Scientist: The target is a cupin domain-containing protein from Synergistota. Its site mixes exposed strand backbone, hydrophobic patches and acidic side chains, so a binder must cover greasy surface without leaving buried polar groups unpaired.

The target sequence is: MEQGIVVKNTAELEHSTVGDLCSLAEVLHPKNEKLPFCGFSLSHAEILPHGCTIPHRMMKSSEVYWVIEGSGTLFINGTPVALKKGIAVMVPPSAEQYAVNDSDKILEFLCIVSPPWDKSDEEII

The starting minibinder, 63 residues long, is: GHHYRRFIYMSKEMRKAFKKLIKAFKKYQKAAKNGDPKDAKKYFKKSEKQHKKLVRLIRKALQ

The predicted pose of the binder on its target:
Amino acid sequence: MEQGIVVKNTAELEHSTVGDLCSLAEVLHPKNEKLPFCGFSLSHAEILPHGCTIPHRMMKSSEVYWVIEGSGTLFINGTPVALKKGIAVMVPPSAEQYAVNDSDKILEFLCIVSPPWDKSDEEII
Amino acid sequence: GHHYRRFIYMSKEMRKAFKKLIKAFKKYQKAAKNGDPKDAKKYFKKSEKQHKKLVRLIRKALQ
């Protein structure tokens, strides 16, 4: 029956809480789902009010942020890009990136990383 | 990206730098649209200064 069809409901996924300010779940990753043909990974993330990520880069992978709810700012090589519901932003490989939620609502977004996210590809700046 | 343990609460100082950065960047964009290269350069430099300060504050908070 499983012919590479994977169905996930983010409401049923375990999210890792990082401090009190964010949660993140890996929704689809080819290593977790035995999808050797899949050239990307998908995660779901939330940043609580007044939270931010730290500056980092993905050395080989590109990353798409796709905003589901809330507002914020994504910095790409120091350039602020406004985030709001429906905005999708492509971050090229090696670009410095971090997201800021300077609002009183949760910032919720999906991240699509291609090639699939790998810890060894990430550099903290 | 996926940064479990890489999220922080913004301090008052971080929020102040962020707000100054955004304000300067908006002024840069307006000056650039109006064809005012002197003001565009001035406000871009101001936004850059605040960006470097914000990144430094974030790194300090992680130590």
């Amino acid at each position: 029956m499983e012919q590479g069809i994977v169905v996930k409901n983010t409401a049923e996924l375990e999210h890792s809480t990082v401090g009190d300010l964010c949660s993140l779940a890996e929704v689809l990753h080819p290593k977790n789902e035995k999808l050797p043909f899949c050239g990307f990974s998908l995660s779901h993330a939330e940043i609580l009010p007044h939270g931010c990520t730290i500056p980092h880069r993905m050395m080989k992978s590109s990353e798409v942020y796709w905003v589901i709810e809330g507002s914020g700012t994504l910095f790409i090589n120091g350039t602020p890009v406004a985030l709001k519901k429906g905005i999708a932003v492509m971050v090229p490989p090696s670009a410095e990136q971090y997201a800021v939620n300077d609002s009183d609502k949760i910032l919720e977004f999906l991240c699509i990383v291609s090639p699939p996210w790998d810890k060894s590809d990430e550099e903290i700046i | 990206g996926h940064h479990y343990r890489r999220f922080i609460y913004m301090s008052k100082e971080m929020r102040k730098a962020f707000k100054k950065l955004i304000k300067a960047f908006k002024k840069y964009q307006k000056a650039a649209k109006n064809g005012d290269p002197k003001d565009a350069k001035k406000y871009f430099k101001k936004s850059e200064k605040q960006h470097k300060k914000l990144v430094r504050l974030i790194r300090k908070a992680l130590q």

How do they fit together?

Colleague: The binder's N-terminal loop reaches toward target Leu24 and Trp117, a short strand pairs with the backbone of target Cys52, and two helices cover target Phe75, Pro80 and Tyr98. All structures and outcomes here are computed, not measured, and real binding may differ. Each trial is compared with the parent, the best design so far.

Scientist: What do H3N and Y4S do in the N-terminal loop?

Colleague: They are predicted to be neutral, so the parent stays. Binder His3 hydrogen-bonds to target His56 and Glu122, whereas Asn3 only grazes target Val18. Ser4 loses Tyr4's contact with target Leu24. The contacts don't explain why these losses cost so little.

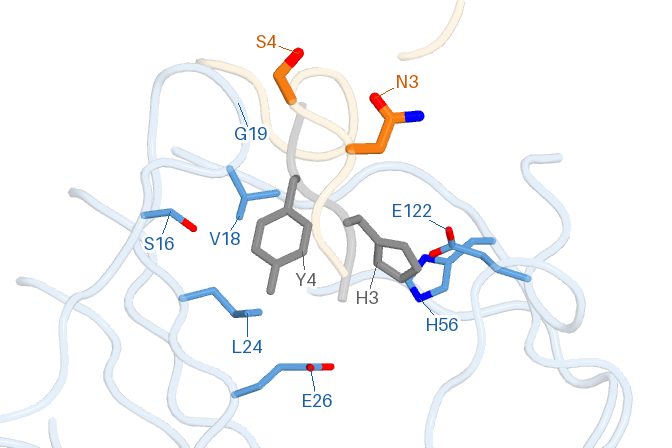
H3N and Y4S, with old side chains gray, new ones orange, and target residues including Leu24, His56 and Glu122 blue. Here and below, any dashes link polar atoms that lie close in one sampled model; the text counts only contacts that most of the models share.

Scientist: And F7Q with Y9K, in the strand?

Colleague: That design far outperforms the parent in silico and replaces it. Binder Phe7 offers only packing, while Gln7 stays against target Ile47 and Thr53 and hydrogen-bonds to the backbone of target Glu46 and Leu48. Lys9 largely gives up Tyr9's contacts with target Leu21 and His50. Satisfying backbone groups with an amide plausibly helps, though neither swap is isolated.

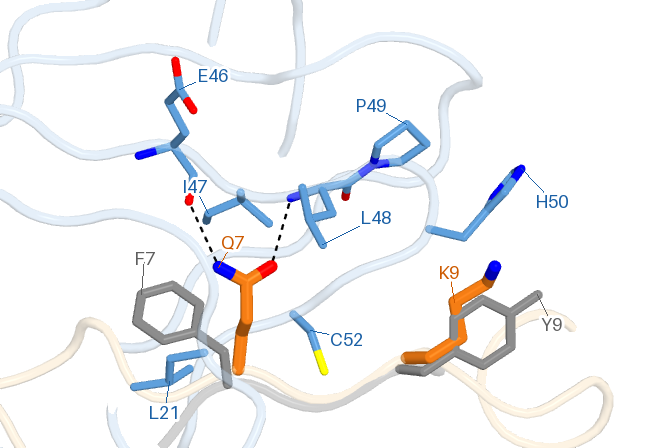
F7Q and Y9K near target Leu21, Glu46, Leu48 and His50.

Scientist: What about R6E in the loop and I8F in the strand?

Colleague: The pair is computed to be strongly unfavorable. Both positions keep their backbone hydrogen bonds, but Glu6 trades target Val18 for Gly19, Phe8 adds target Ile54, and binder Arg59 loses target Ile125. The reversed charge or the bulkier ring may disturb the fit.

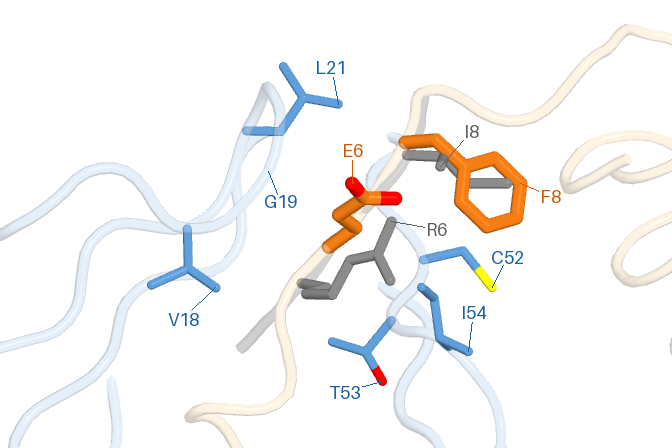
R6E and I8F beside target Val18, Gly19, Cys52 and Ile54.

Scientist: Suppose I8T comes with H51S and L54W in the second helix?

Colleague: The result is far inferior by the score. In the parent, Ile8 rests on target Cys52, and His51 and Leu54 on target Tyr98. The variant cannot be placed reliably, so there are no new contacts to interpret.

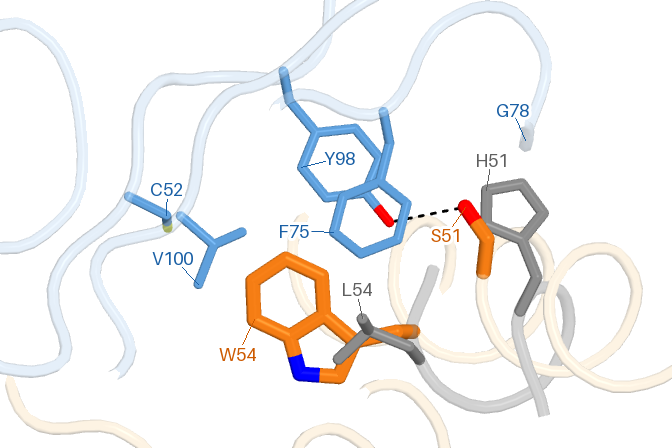
H51S and L54W with target Phe75, Gly78 and Tyr98.

Scientist: How does Y4G in the loop fare with K19G in the first helix?

Colleague: It ties in silico, and the parent is retained. Gly4 loses Tyr4's packing against target His56 but keeps the backbone hydrogen bond to target Glu122, which needs no side chain. Binder Lys19 only brushes target Asp102, so glycine has little contact to lose.

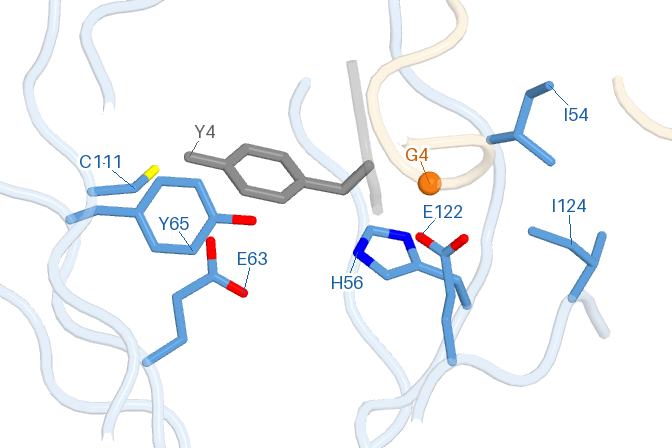
Y4G near target His56 and Glu122.

Scientist: What of Q7M in the strand, with R15L and I22L in the first helix?

Colleague: This variant is predicted to bind much more weakly. Met7 packs against target Cys22 and Ile47 but cannot make Gln7's side-chain hydrogen bonds, a likely cost. Binder position 15 remains marginal at target Asp102, and Leu22 meets target Pro80 as Ile22 does. Binder Arg5 also loses its salt bridge to target Glu63.

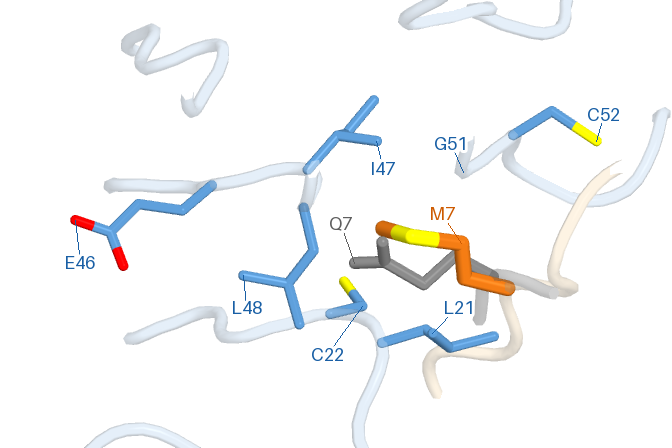
Q7M among target Cys22, Glu46, Ile47 and Leu48.

Scientist: And G1Q at the N-terminus, with Q7I?

Colleague: It underperforms in silico. Binder residue 1 skims target Trp117 either way. Ile7 touches target Leu21 and Cys22 but lacks the amide that bonds to the target's backbone. Binder Arg5 again loses target Glu63, and now sits near the like charge of target Lys119. Either change could contribute.

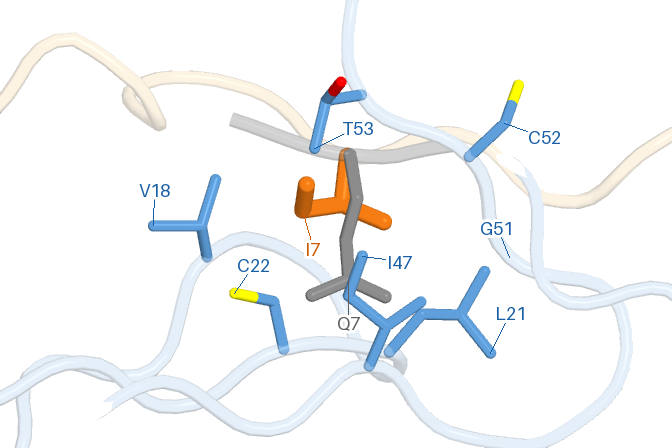
Q7I beside target Leu21, Cys22, Cys52 and Thr53.

Scientist: What happens with Q7N, plus R59N in the second helix?

Colleague: They are predicted to be strongly deleterious. Asn7 keeps an amide but loses the bonds to target Glu46 and Leu48, probably because it is one carbon shorter. Asn59 also gives up Arg59's hydrogen bond to target Ile125, so the blame may be shared.

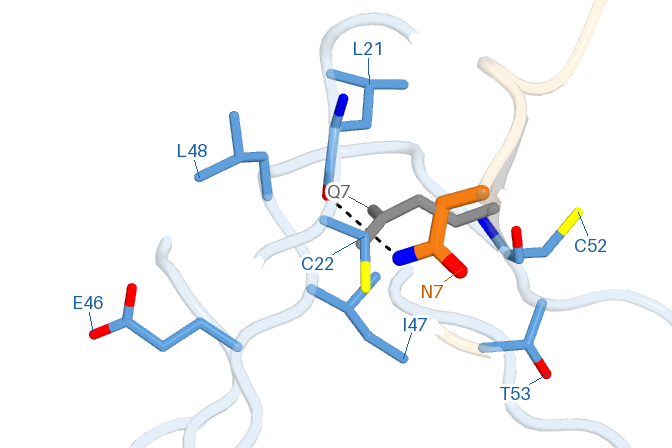
Q7N with target Cys22, Glu46, Leu48 and Thr53.

Scientist: How about Y4G with H51D in the second helix?

Colleague: That combination is superior by the score and becomes the parent. Gly4 retains its backbone bond to target Glu122. Asp51 packs less than His51 but still hydrogen-bonds to target Tyr98, and the helices gain contacts with target Pro55, Thr79 and Pro80. Since Y4G is neutral alongside K19G, Asp51 may be letting the helices settle, though it is not tested alone.

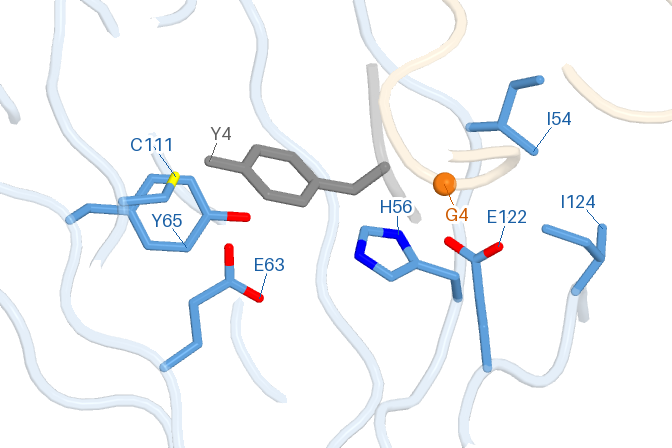
Y4G beside target Ile54, His56 and Glu122.

Scientist: What do I8H in the strand and F25W in the first helix give?

Colleague: Much weaker predicted binding. Trp25 covers target Thr79 and Pro80 just as Phe25 does. His8 keeps the backbone pairing with target Cys52 but loses Ile8's packing there, and binder Gln7 loses its bond to target Leu48. A polar ring may sit poorly in this strand.

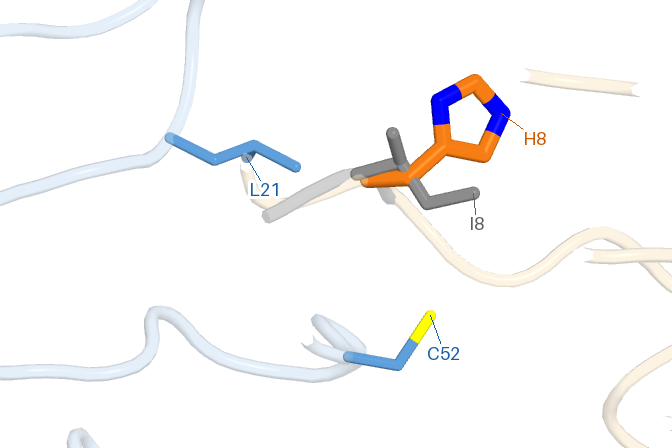
I8H next to target Leu21 and Cys52.

Scientist: And H2R with R5M, both in the N-terminal loop?

Colleague: These are computed to be favorable, and both carry forward. Arg2 exchanges His2's hydrogen bond to target Glu26 for one to target Ser43, and takes over Arg5's salt bridge to target Glu63. Met5 nestles against target Leu24, Tyr65 and Phe109. The loop seems to gain hydrophobic packing while keeping the acid paired.

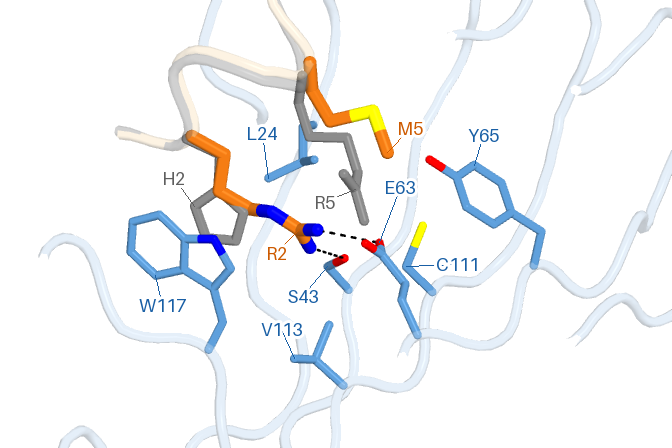
H2R and R5M among target Leu24, Ser43, Glu63 and Tyr65.

Scientist: What about M10L, just after the strand, with I22L?

Colleague: The predicted effect is neutral, so neither is kept. Like Met10, Leu10 bonds to the backbone of target His50 and lies against target Cys52 and Val100. Binder Leu22 still meets target Pro80. These similar hydrophobic residues appear interchangeable here.

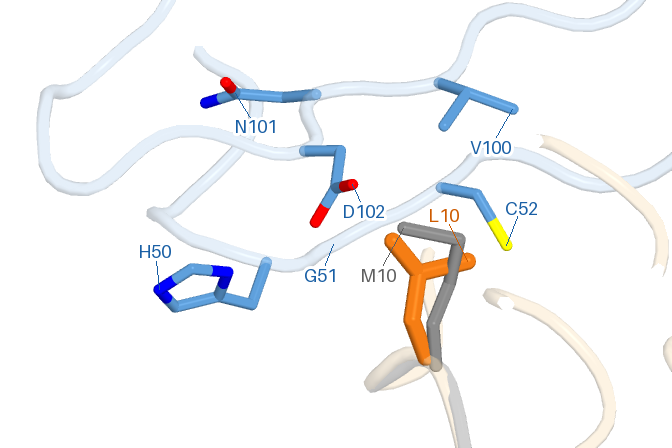
M10L near target His50, Cys52, Val100 and Asp102.

Scientist: How do I8V, I22L and R59K fare together?

Colleague: They are level by the score, leaving the parent unchanged. The smaller Val8 loses side-chain contact with target Cys52 but preserves the strand pairing. Binder Leu22 stays on target Pro80, and Lys59, long and positive like arginine, reproduces the contacts with target Ile125.

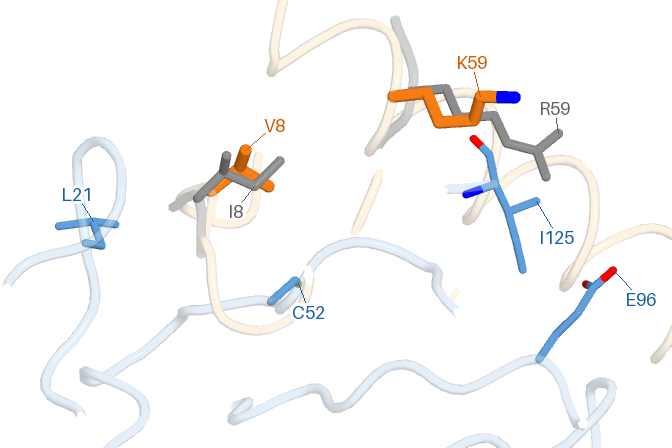
I8V and R59K with target Cys52 and Ile125.

Scientist: And R2H with Q7M?

Colleague: That design is inferior by the score. His2 stays against target Leu24 and Trp117 but lacks Arg2's links to target Ser43 and Glu63. Met7 forfeits Gln7's hydrogen bonds to the backbone of target Leu21, Glu46 and Leu48. Packing apparently cannot replace those polar interactions.

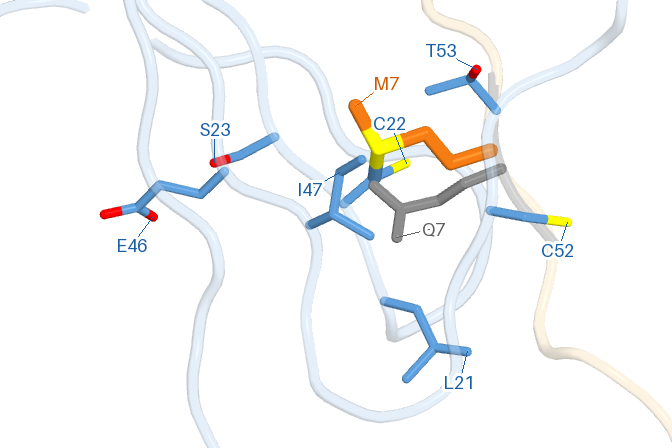
Q7M near target Leu21, Cys22, Glu46 and Ile47.

Scientist: What follows from the loop swaps R2M, R6Q and M10R?

Colleague: The design underperforms badly in silico. Met2 cannot form the salt bridge to target Glu63, and Gln6 leaves target Val18 while keeping its backbone bond to target Ile54. Arg10 brings charge against target Val100, and binder Arg15 loses its salt bridge to target Asp102. Any of these could matter.

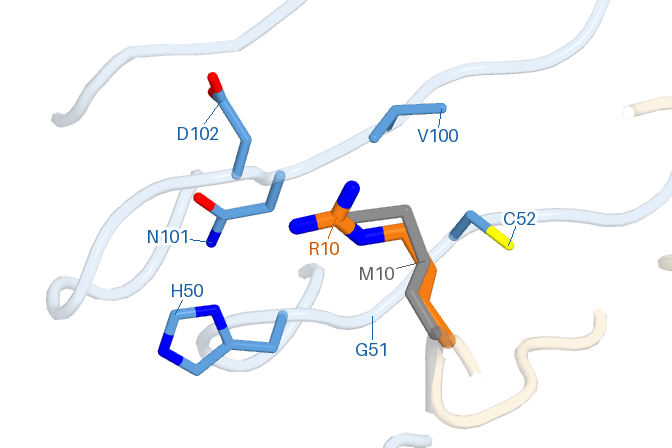
M10R beside target His50, Val100 and Asp102.

Scientist: What about L54D, I58K and R59N along the second helix?

Colleague: Together they are computed to be highly unfavorable. Asp54 nearly loses Leu54's contact with target Tyr98. Lys58 takes Ile58's place on target Cys52, Pro55 and Tyr98, while Asn59 keeps the hydrogen bond to target Ile125 without the packing. Putting charges on a largely nonpolar patch is probably costly, because they must shed water.

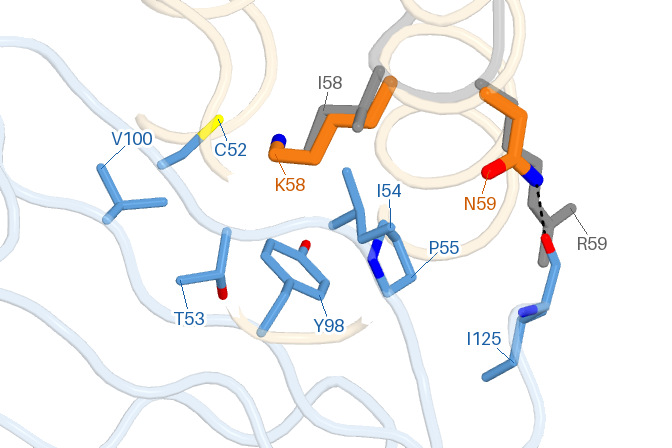
I58K and R59N with target Pro55, Tyr98 and Ile125.

Scientist: And I8V and M10L, with L21A in the first helix?

Colleague: This design is predicted to bind more tightly and becomes the parent. Val8 and Leu10 keep their backbone bonds to target Cys52 and His50. Binder Ala21 still touches target Phe75 but no longer reaches target Pro80. I8V and M10L each appear in neutral trials, which points to L21A or the combination, but the contacts offer no clear reason.

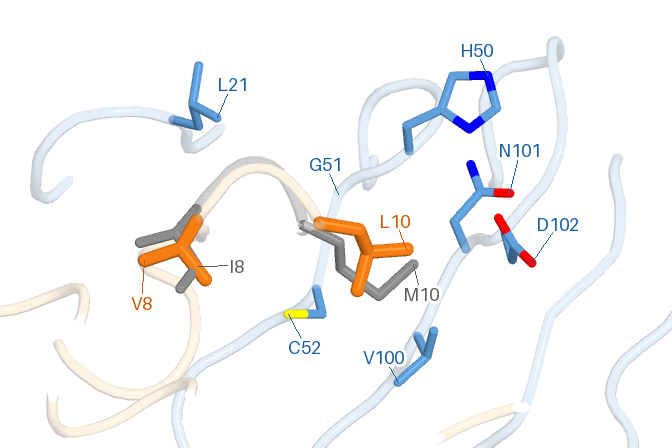
I8V and M10L near target His50, Cys52 and Val100.

Scientist: Which design is best overall?

Colleague: That last one, which far outperforms the start in silico. It carries H2R, Y4G, R5M, F7Q, I8V, Y9K, M10L, L21A and H51D.

Its sequence is: GRHGMRQVKLSKEMRKAFKKAIKAFKKYQKAAKNGDPKDAKKYFKKSEKQDKKLVRLIRKALQ

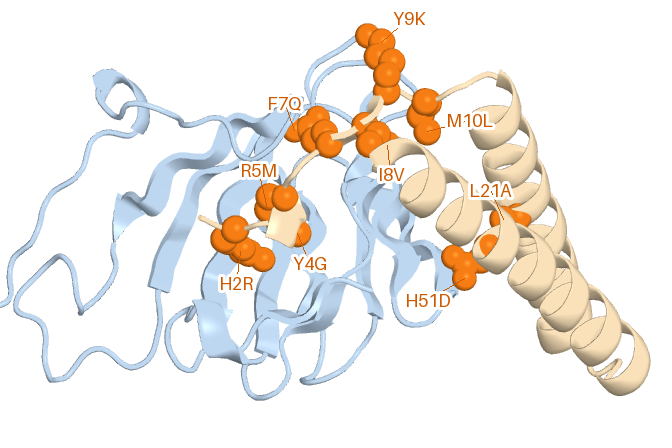
The final complex, with the target pale blue, the binder pale orange, and side chains that differ from the start as orange spheres.

Scientist: So what does this target want from a binder?

Colleague: The predictions favor backbone pairing with target His50, Cys52 and Ile54, together with a glutamine at binder position 7 whose amide reaches the backbone of target Leu21, Glu46 and Leu48. Nearby, they favor isoleucine or valine at binder position 8 and methionine or leucine at 10. In the loop, they favor Arg2 paired with target Glu63 and a hydrophobic Met5 by target Tyr65 and Phe109, while binder position 4 needs only its backbone.

On the helices, the favored design keeps Phe18, Ile22 and Phe25 over the patch around target Phe75 and Pro80, and Leu54, Val55 and Ile58 around target Tyr98, to which binder Asp51 hydrogen-bonds. Alanine suffices at binder position 21, and arginine or lysine suits 59.

Because the swaps come in groups, the warnings are inferences: avoid hydrophobic or shorter side chains at binder position 7, rings at 8, charges at 10, 54 and 58, and leaving target Glu63 without a partner.